Our target is the endoribonuclease YbeY, or possibly one domain of it, from the Patescibacteria group. The site we're looking at spans several strands, a neighboring helix and a loop.

Here is the target: MSTISISHTIRNPWDTAGFEEIVRHILGPRYSVSIVLIGDTVAKKLNKQYRNKTSPANILTFPLTKNEAEIFLNVAGIKREAHRFGFTPSQHGRFLLIHGCLHLKGHTHGSTMERAEERALKKFAIR

And here is our starting design, a 64-residue minibinder: MVTFEVETPEGIKEASALFYKAGKDIYRLIIQIDNEDDDAAIFTLNKKQARALYEELKEEFGEQ

Here is the predicted structure of the unmutated complex.
């Protein structure tokens, strides 16, 4: 049976309302995702260990099998970046989750993916 | 996740440990001491290794 789990390494976890809805909408009912809210330290470590990069990422997406994935969201980085997009941190978190899920769904033609991203943002991220 | 206070030479600090199933036969254990300069330890375990950890804890606490 597919699962969507949300875990965290940070002490003051963020509002994750709507995350399950986003994953189910984009990836469907049989896709399992583990979402982990992290900070800069874990994000930096993951980026170094798996991508040989030294900076923290705001989102890291790891496909595991055809129907399983792991998504890390760096709350500290998201908070710093949200203002740039005119979002609250919570809205920006949903925006990045949408983006990660669409990448997991697979690469589509540019205009098709852009429209799917735009529709999902309108439905979930600005709420 | 669990958090707990640990004594260090620099004083009392908070630590956290997160254990979760990432996927089939893939488990993560993430441990950190929560201050600005501490690193994190990230371990990937298969089910056999995760179960061995469980059995160690169960031996100490699970038979009450």
């Amino acid at each position: 049976m597919s699962t969507i789990s949300i875990s965290h390494t940070i002490r003051n976890p963020w509002d994750t309302a709507g995350f399950e809805e986003i994953v189910r909408h984009i990836l469907g009912p049989r896709y399992s995702v583990s979402i982990v809210l992290i900070g800069d330290t874990v994000a930096k470590k993951l980026n170094k260990q798996y991508r040989n990069k030294t900076s923290p990422a705001n989102i890291l997406t790891f496909p595991l099998t055809k129907n399983e994935a792991e998504i890390f969201l760096n709350v500290a980085g998201i908070k710093r970046e949200a203002h740039r997009f005119g979002f609250t941190p919570s809205q920006h978190g949903r925006f990045l989750l949408i983006h990660g899920c669409l990448h997991l769904k697979g690469h589509t033609h540019g205009s098709t993916m852009e429209r799917a991203e735009e529709r999902a943002l309108k439905k979930f991220a600005i709420r | 996740m669990v958090t707990f206070e640990v004594e260090t030479p620099e004083g009392i600090k908070e630590a956290s440990a997160l254990f979760y199933k990432a996927g089939k036969d893939i488990y993560r254990l993430i441990i950190q001491i929560d201050n600005e300069d501490d690193d994190a330890a990230i371990f990937t375990l298969n089910k056999k290794q995760a179960r061995a950890l469980y059995e160690e804890l169960k031996e100490e606490f699970g038979e009450q």

On the target, the strands present Ser34, Val36, Leu64, Glu68 and Glu70, the helical stretch runs from Thr41 to Tyr50, and the loop carries Thr9, Ile10 and Arg11. Every structure and outcome we'll discuss is predicted, with no experiment behind it.

## Variant 1: Y20H/D34Y

The binder's Tyr20, on its second strand, lies against target Ser34 and Val36 and hydrogen-bonds to Glu70. Its loop residue Asp34 forms a salt bridge with target Arg11.

Against the starting design, Y20H/D34Y wins on predicted affinity, and we carry both forward. His20 hydrogen-bonds to both Ser34 and Glu70, plausibly because its ring can donate and accept. Tyr34 rests against Arg11 and bonds to the backbone of target Thr9. Either substitution could supply the gain.

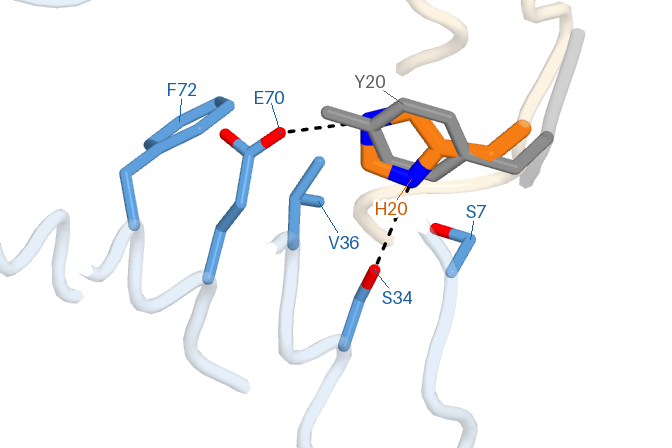
Y20H near target Ser34, Val36 and Glu70, with the old side chain gray, the new one orange and target residues blue. Dashes in these pictures mark polar contacts in a single prediction; only those that persist from model to model count as bonds in the text.

## Variant 2: I30A/Y34R

Ile30, on the binder's third strand, touches target Thr9 and Val42, while Tyr34 holds the target's loop.

Introducing I30A/Y34R is predicted to lower binding sharply, and no reliable pose emerges. Alanine may leave a gap, and arginine may repel target Arg11.

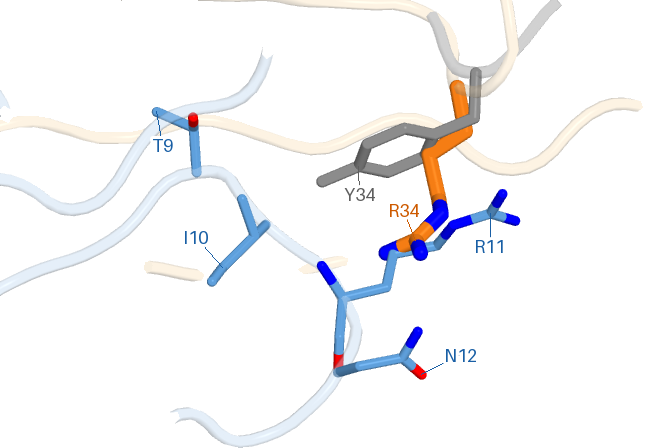
Y34R, laid onto the earlier design's pose, beside target Thr9, Ile10 and Arg11.

## Variant 3: D38Q/A40D

In a binder loop, Asp38 hydrogen-bonds to target Thr41, and Ala40 grazes Thr41 and Lys45.

Computationally, D38Q/A40D binds less well than the best design so far. Gln38 makes no lasting contact, while Asp40 bonds to Thr41 and makes a backbone hydrogen bond with Lys45. Other contacts appear along the target's loop, so the loss has no obvious explanation.

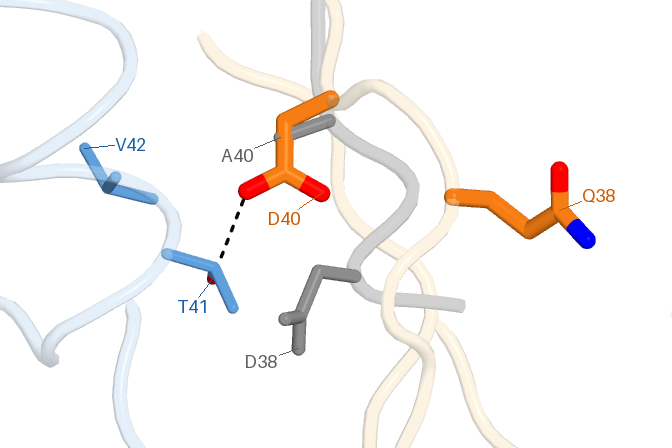
D38Q/A40D beside target Thr41 and Val42.

## Variant 4: I30V/I42V

Now two binder isoleucines each lose a carbon. Ile30 meets target Thr9 and Val42. Ile42, on the fourth strand, lies against target Lys45 and Leu46, with a backbone hydrogen bond to Gln49.

The prediction flags I30V/I42V as probably looser. Val30 keeps the same partners, but Val42 no longer reaches Lys45. Smaller side chains may fill the space along the helix less well.

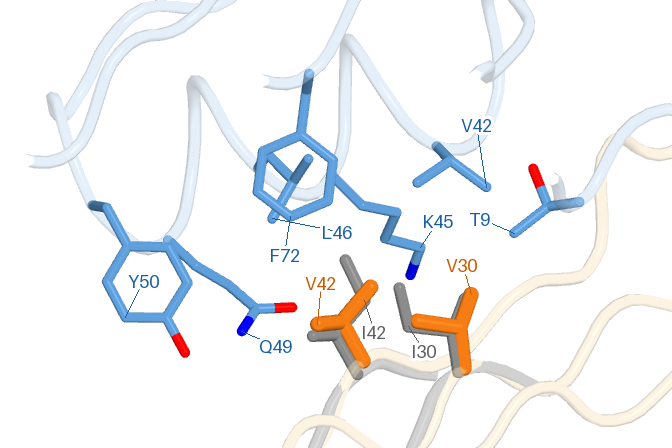
I30V/I42V among target Thr9, Val42, Lys45 and Leu46.

## Variant 5: A41L

Ala41, on the binder's fourth strand, has no consistent contact with the target.

A41L is neutral for predicted binding, so alanine stays. Leucine finds no partner either, which probably explains why its extra hydrophobic surface adds nothing.

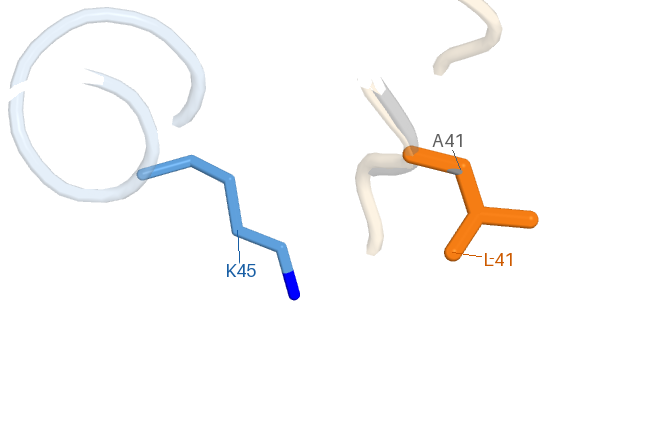
A41L with target Lys45.

## Variant 6: R28M/Y34H

Arg28, on the binder's third strand, forms a salt bridge with target Glu70. Binder Tyr34 engages target Thr9 and Arg11.

Per the model, R28M/Y34H probably impairs recognition severely, leaving the binder's placement uncertain. Methionine cannot pair with Glu70's charge, and histidine lacks tyrosine's reach; either might be responsible.

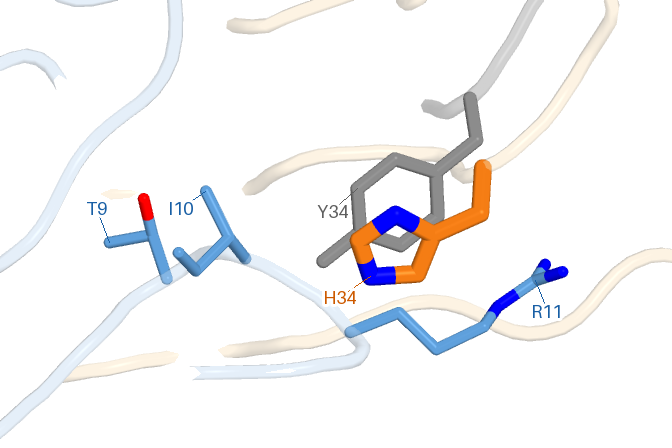
Y34H beside target Thr9, Ile10 and Arg11.

## Variant 7: K24E

This substitution reverses the charge of Lys24, a binder loop residue making a backbone hydrogen bond to target Glu68.

Against the best design so far, K24E ties on computed affinity, and we keep lysine. The bond survives, although two negative charges now sit close together. Presumably the backbone matters more here than the side chain.

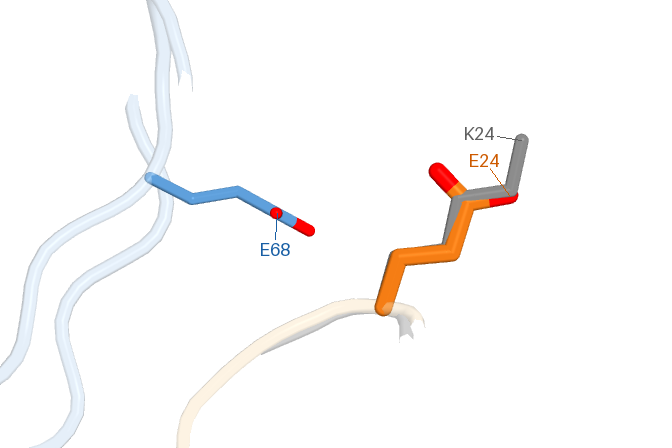
K24E next to target Glu68.

## Variant 8: Q32L/Y34E

Gln32, on the binder's third strand, brushes target Thr9, Thr41 and Val42. Nearby, binder Tyr34 leans on target Arg11 and bonds to Thr9.

Introducing Q32L/Y34E is expected to lower binding. Leu32 makes only glancing contact, and Glu34 hardly reaches Arg11 despite its complementary charge. Losing tyrosine's contacts is a plausible contributor.

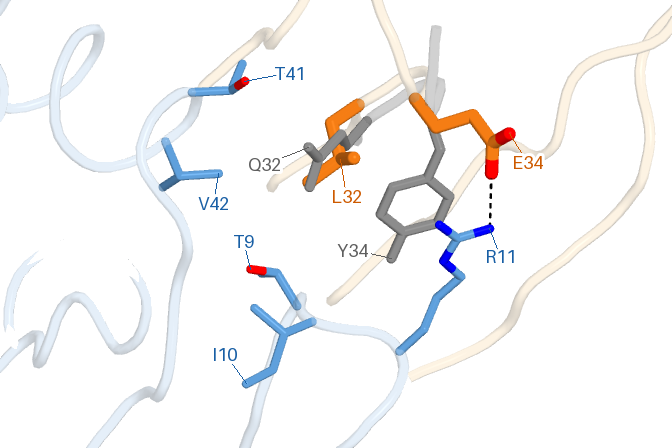
Q32L/Y34E near target Thr9, Arg11 and Val42.

## Variant 9: E14Q/I42D

Glu14, on the binder's second strand, pairs with target Arg11, while binder Ile42 covers Lys45 and Leu46 on the target's helix.

Computationally, E14Q/I42D binds far less well. Gln14 loses the salt bridge. Asp42 still touches Leu46 and bonds to target Tyr50, but binder Thr44 loses its own bond to Tyr50, and binder His20 its bond to Glu70. Placing a charge against leucine may compound the cost of the missing salt bridge.

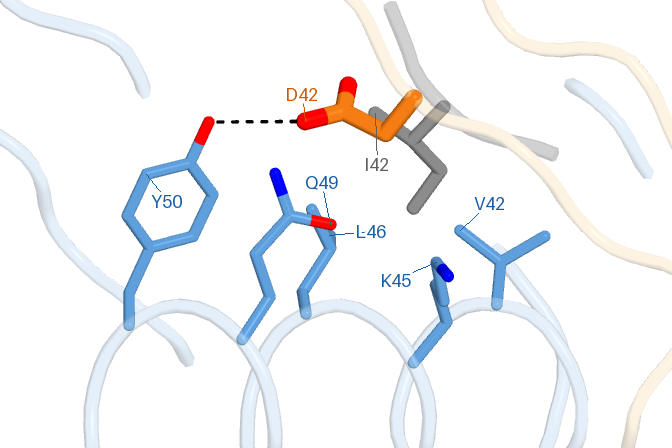
I42D among target Lys45, Leu46, Gln49 and Tyr50.

## Variant 10: G23A

Gly23, ending the binder's second strand, only skims target Leu64 and Glu68.

The prediction marks G23A as probably tighter than the best design so far, and we carry it forward. Alanine now nestles against both residues, suggesting that its methyl group fills a small gap.

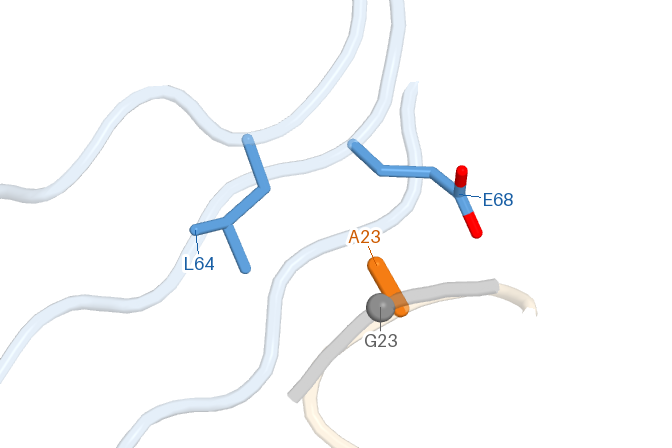
G23A beside target Leu64 and Glu68.

## Variant 11: R28K/Y34I

We return to binder Arg28, paired with target Glu70, and binder Tyr34, on the target's loop.

R28K/Y34I is strongly unfavorable for modelled binding. Lys28 preserves the salt bridge, but Ile34 loses the bond to target Thr9 and scarcely meets Arg11. Hydrophobic bulk may be a poor replacement for tyrosine, though lysine could share the blame.

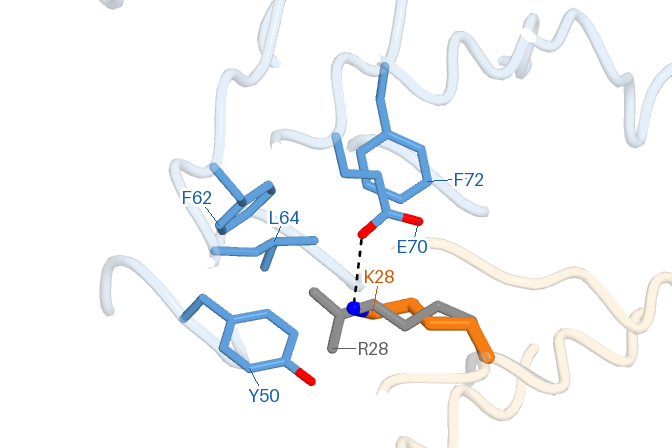
R28K among target Tyr50, Leu64, Glu70 and Phe72.

## Variant 12: I42P

Binder Ile42 meets target Lys45 and Leu46 and makes that backbone hydrogen bond to Gln49.

Per the model, I42P probably impairs recognition. Proline still contacts Lys45 and Leu46, but the bond to Gln49 disappears, as do binder Asp38's links to target Thr41 and Lys44. Proline lacks an amide hydrogen and fits strands poorly, which could explain the result.

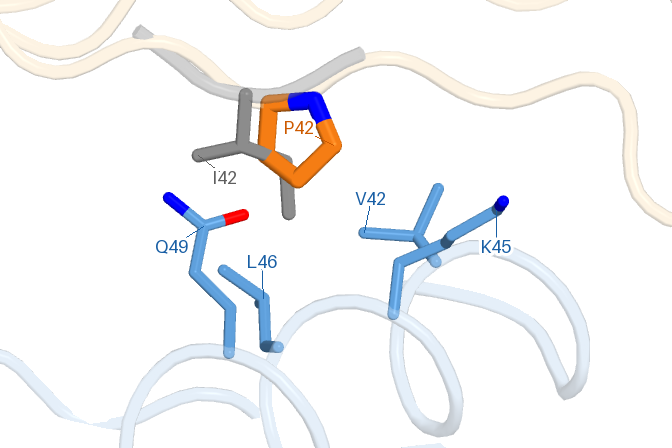
I42P near target Lys45, Leu46 and Gln49.

## Variant 13: M1G/R28K

Met1, at the binder's amino terminus, rests on target His8 and Thr9. Binder Arg28 pairs with target Glu70.

Against the best design so far, M1G/R28K loses on predicted affinity. Gly1 only grazes His8, while Lys28 again keeps the salt bridge. The cost could come from lost methionine packing, from losing arginine's broad charged group, or both.

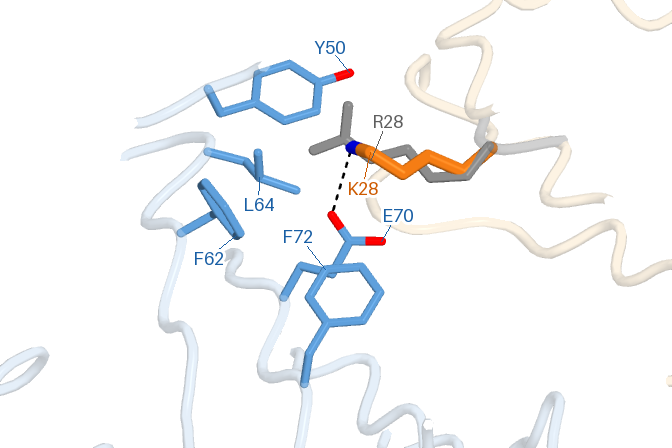
R28K with target Tyr50, Phe62, Glu70 and Phe72.

## Variant 14: Y34S

Here binder Tyr34, the partner of target Thr9 and Arg11, changes alone.

Introducing Y34S is predicted to lower binding. Serine makes no stable contact with the target. It has a hydroxyl too, so tyrosine's advantage probably lies in the ring, which provides both reach and a surface for Arg11.

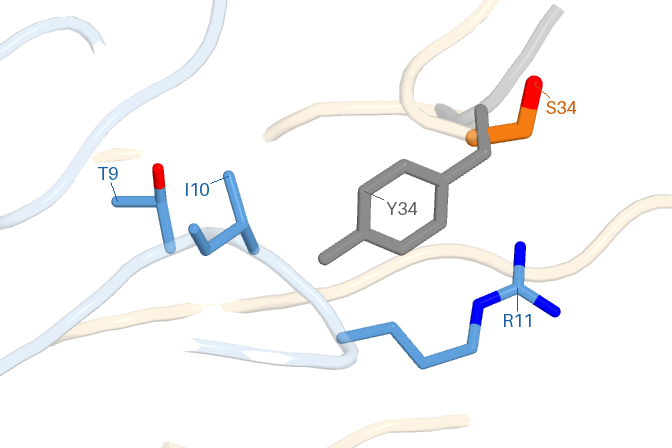
Y34S beside target Thr9, Ile10 and Arg11.

## Variant 15: E14K/R28I

Binder Glu14 and Arg28 form salt bridges with target Arg11 and Glu70, respectively.

Computationally, E14K/R28I binds much less favorably, with no trustworthy pose to inspect. We can infer that lysine would face a like charge, and isoleucine would deprive Glu70 of a positive partner.

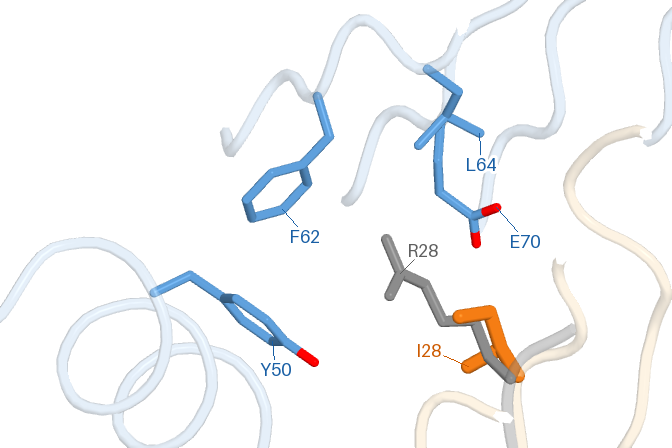
R28I near target Tyr50, Leu64 and Glu70.

## Variant 16: Q32E/D39S

Binder Gln32 lightly touches target Thr9, Thr41 and Val42, and the binder's loop residue Asp39 just reaches Thr41.

The prediction flags Q32E/D39S as probably tighter, and we keep both. Glu32 hydrogen-bonds to Thr9 and settles against Val42, while Ser39 stays peripheral. Binder Ser16, Ile30 and Tyr34 gain contacts with target Thr9, Phe72 and Ile10, respectively, although Asp38 loses its bond to Thr41. Glutamate may be the better acceptor for Thr9, but neither substitution is tested alone.

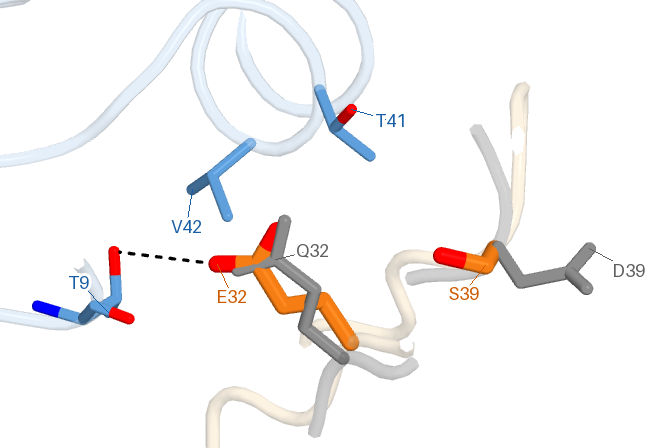
Q32E/D39S near target Thr9, Thr41 and Val42.

## What this target wants

The overall best design carries Y20H/G23A/Q32E/D34Y/D39S, and is predicted to bind far better than the start, with a confidently modelled interface.

Here is its sequence: MVTFEVETPEGIKEASALFHKAAKDIYRLIIEIYNEDDSAAIFTLNKKQARALYEELKEEFGEQ

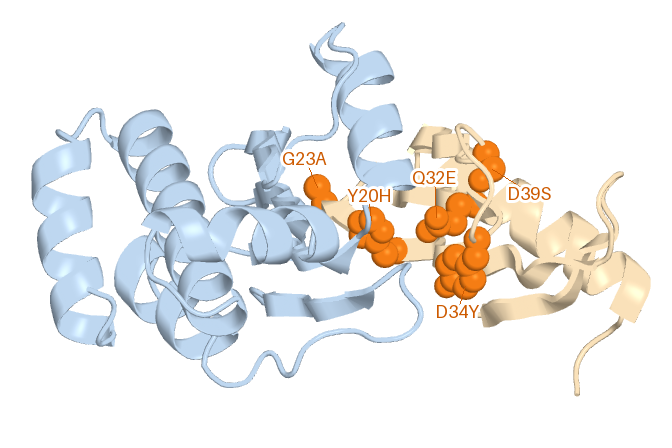
The whole final complex, with the target pale blue, the binder pale orange and side chains that differ from the start as orange spheres.

At the target's loop, the predictions favor tyrosine at binder position 34, with glutamates at 14 and 32 for Arg11 and Thr9. Across the target's strands, they favor alanine at 23, with histidine at 20 and arginine at 28 around Glu70. Along the helix, they favor isoleucines at 30 and 42. Single substitutions support the choices at 23, 34 and 42; the others rest on paired changes and contacts.

Binder positions 24 and 41 tolerate the substitutions tried. What the predictions suggest avoiding is replacing Tyr34, trimming hydrophobic contacts, removing the charges at 14 and 28, or putting proline or aspartate at 42.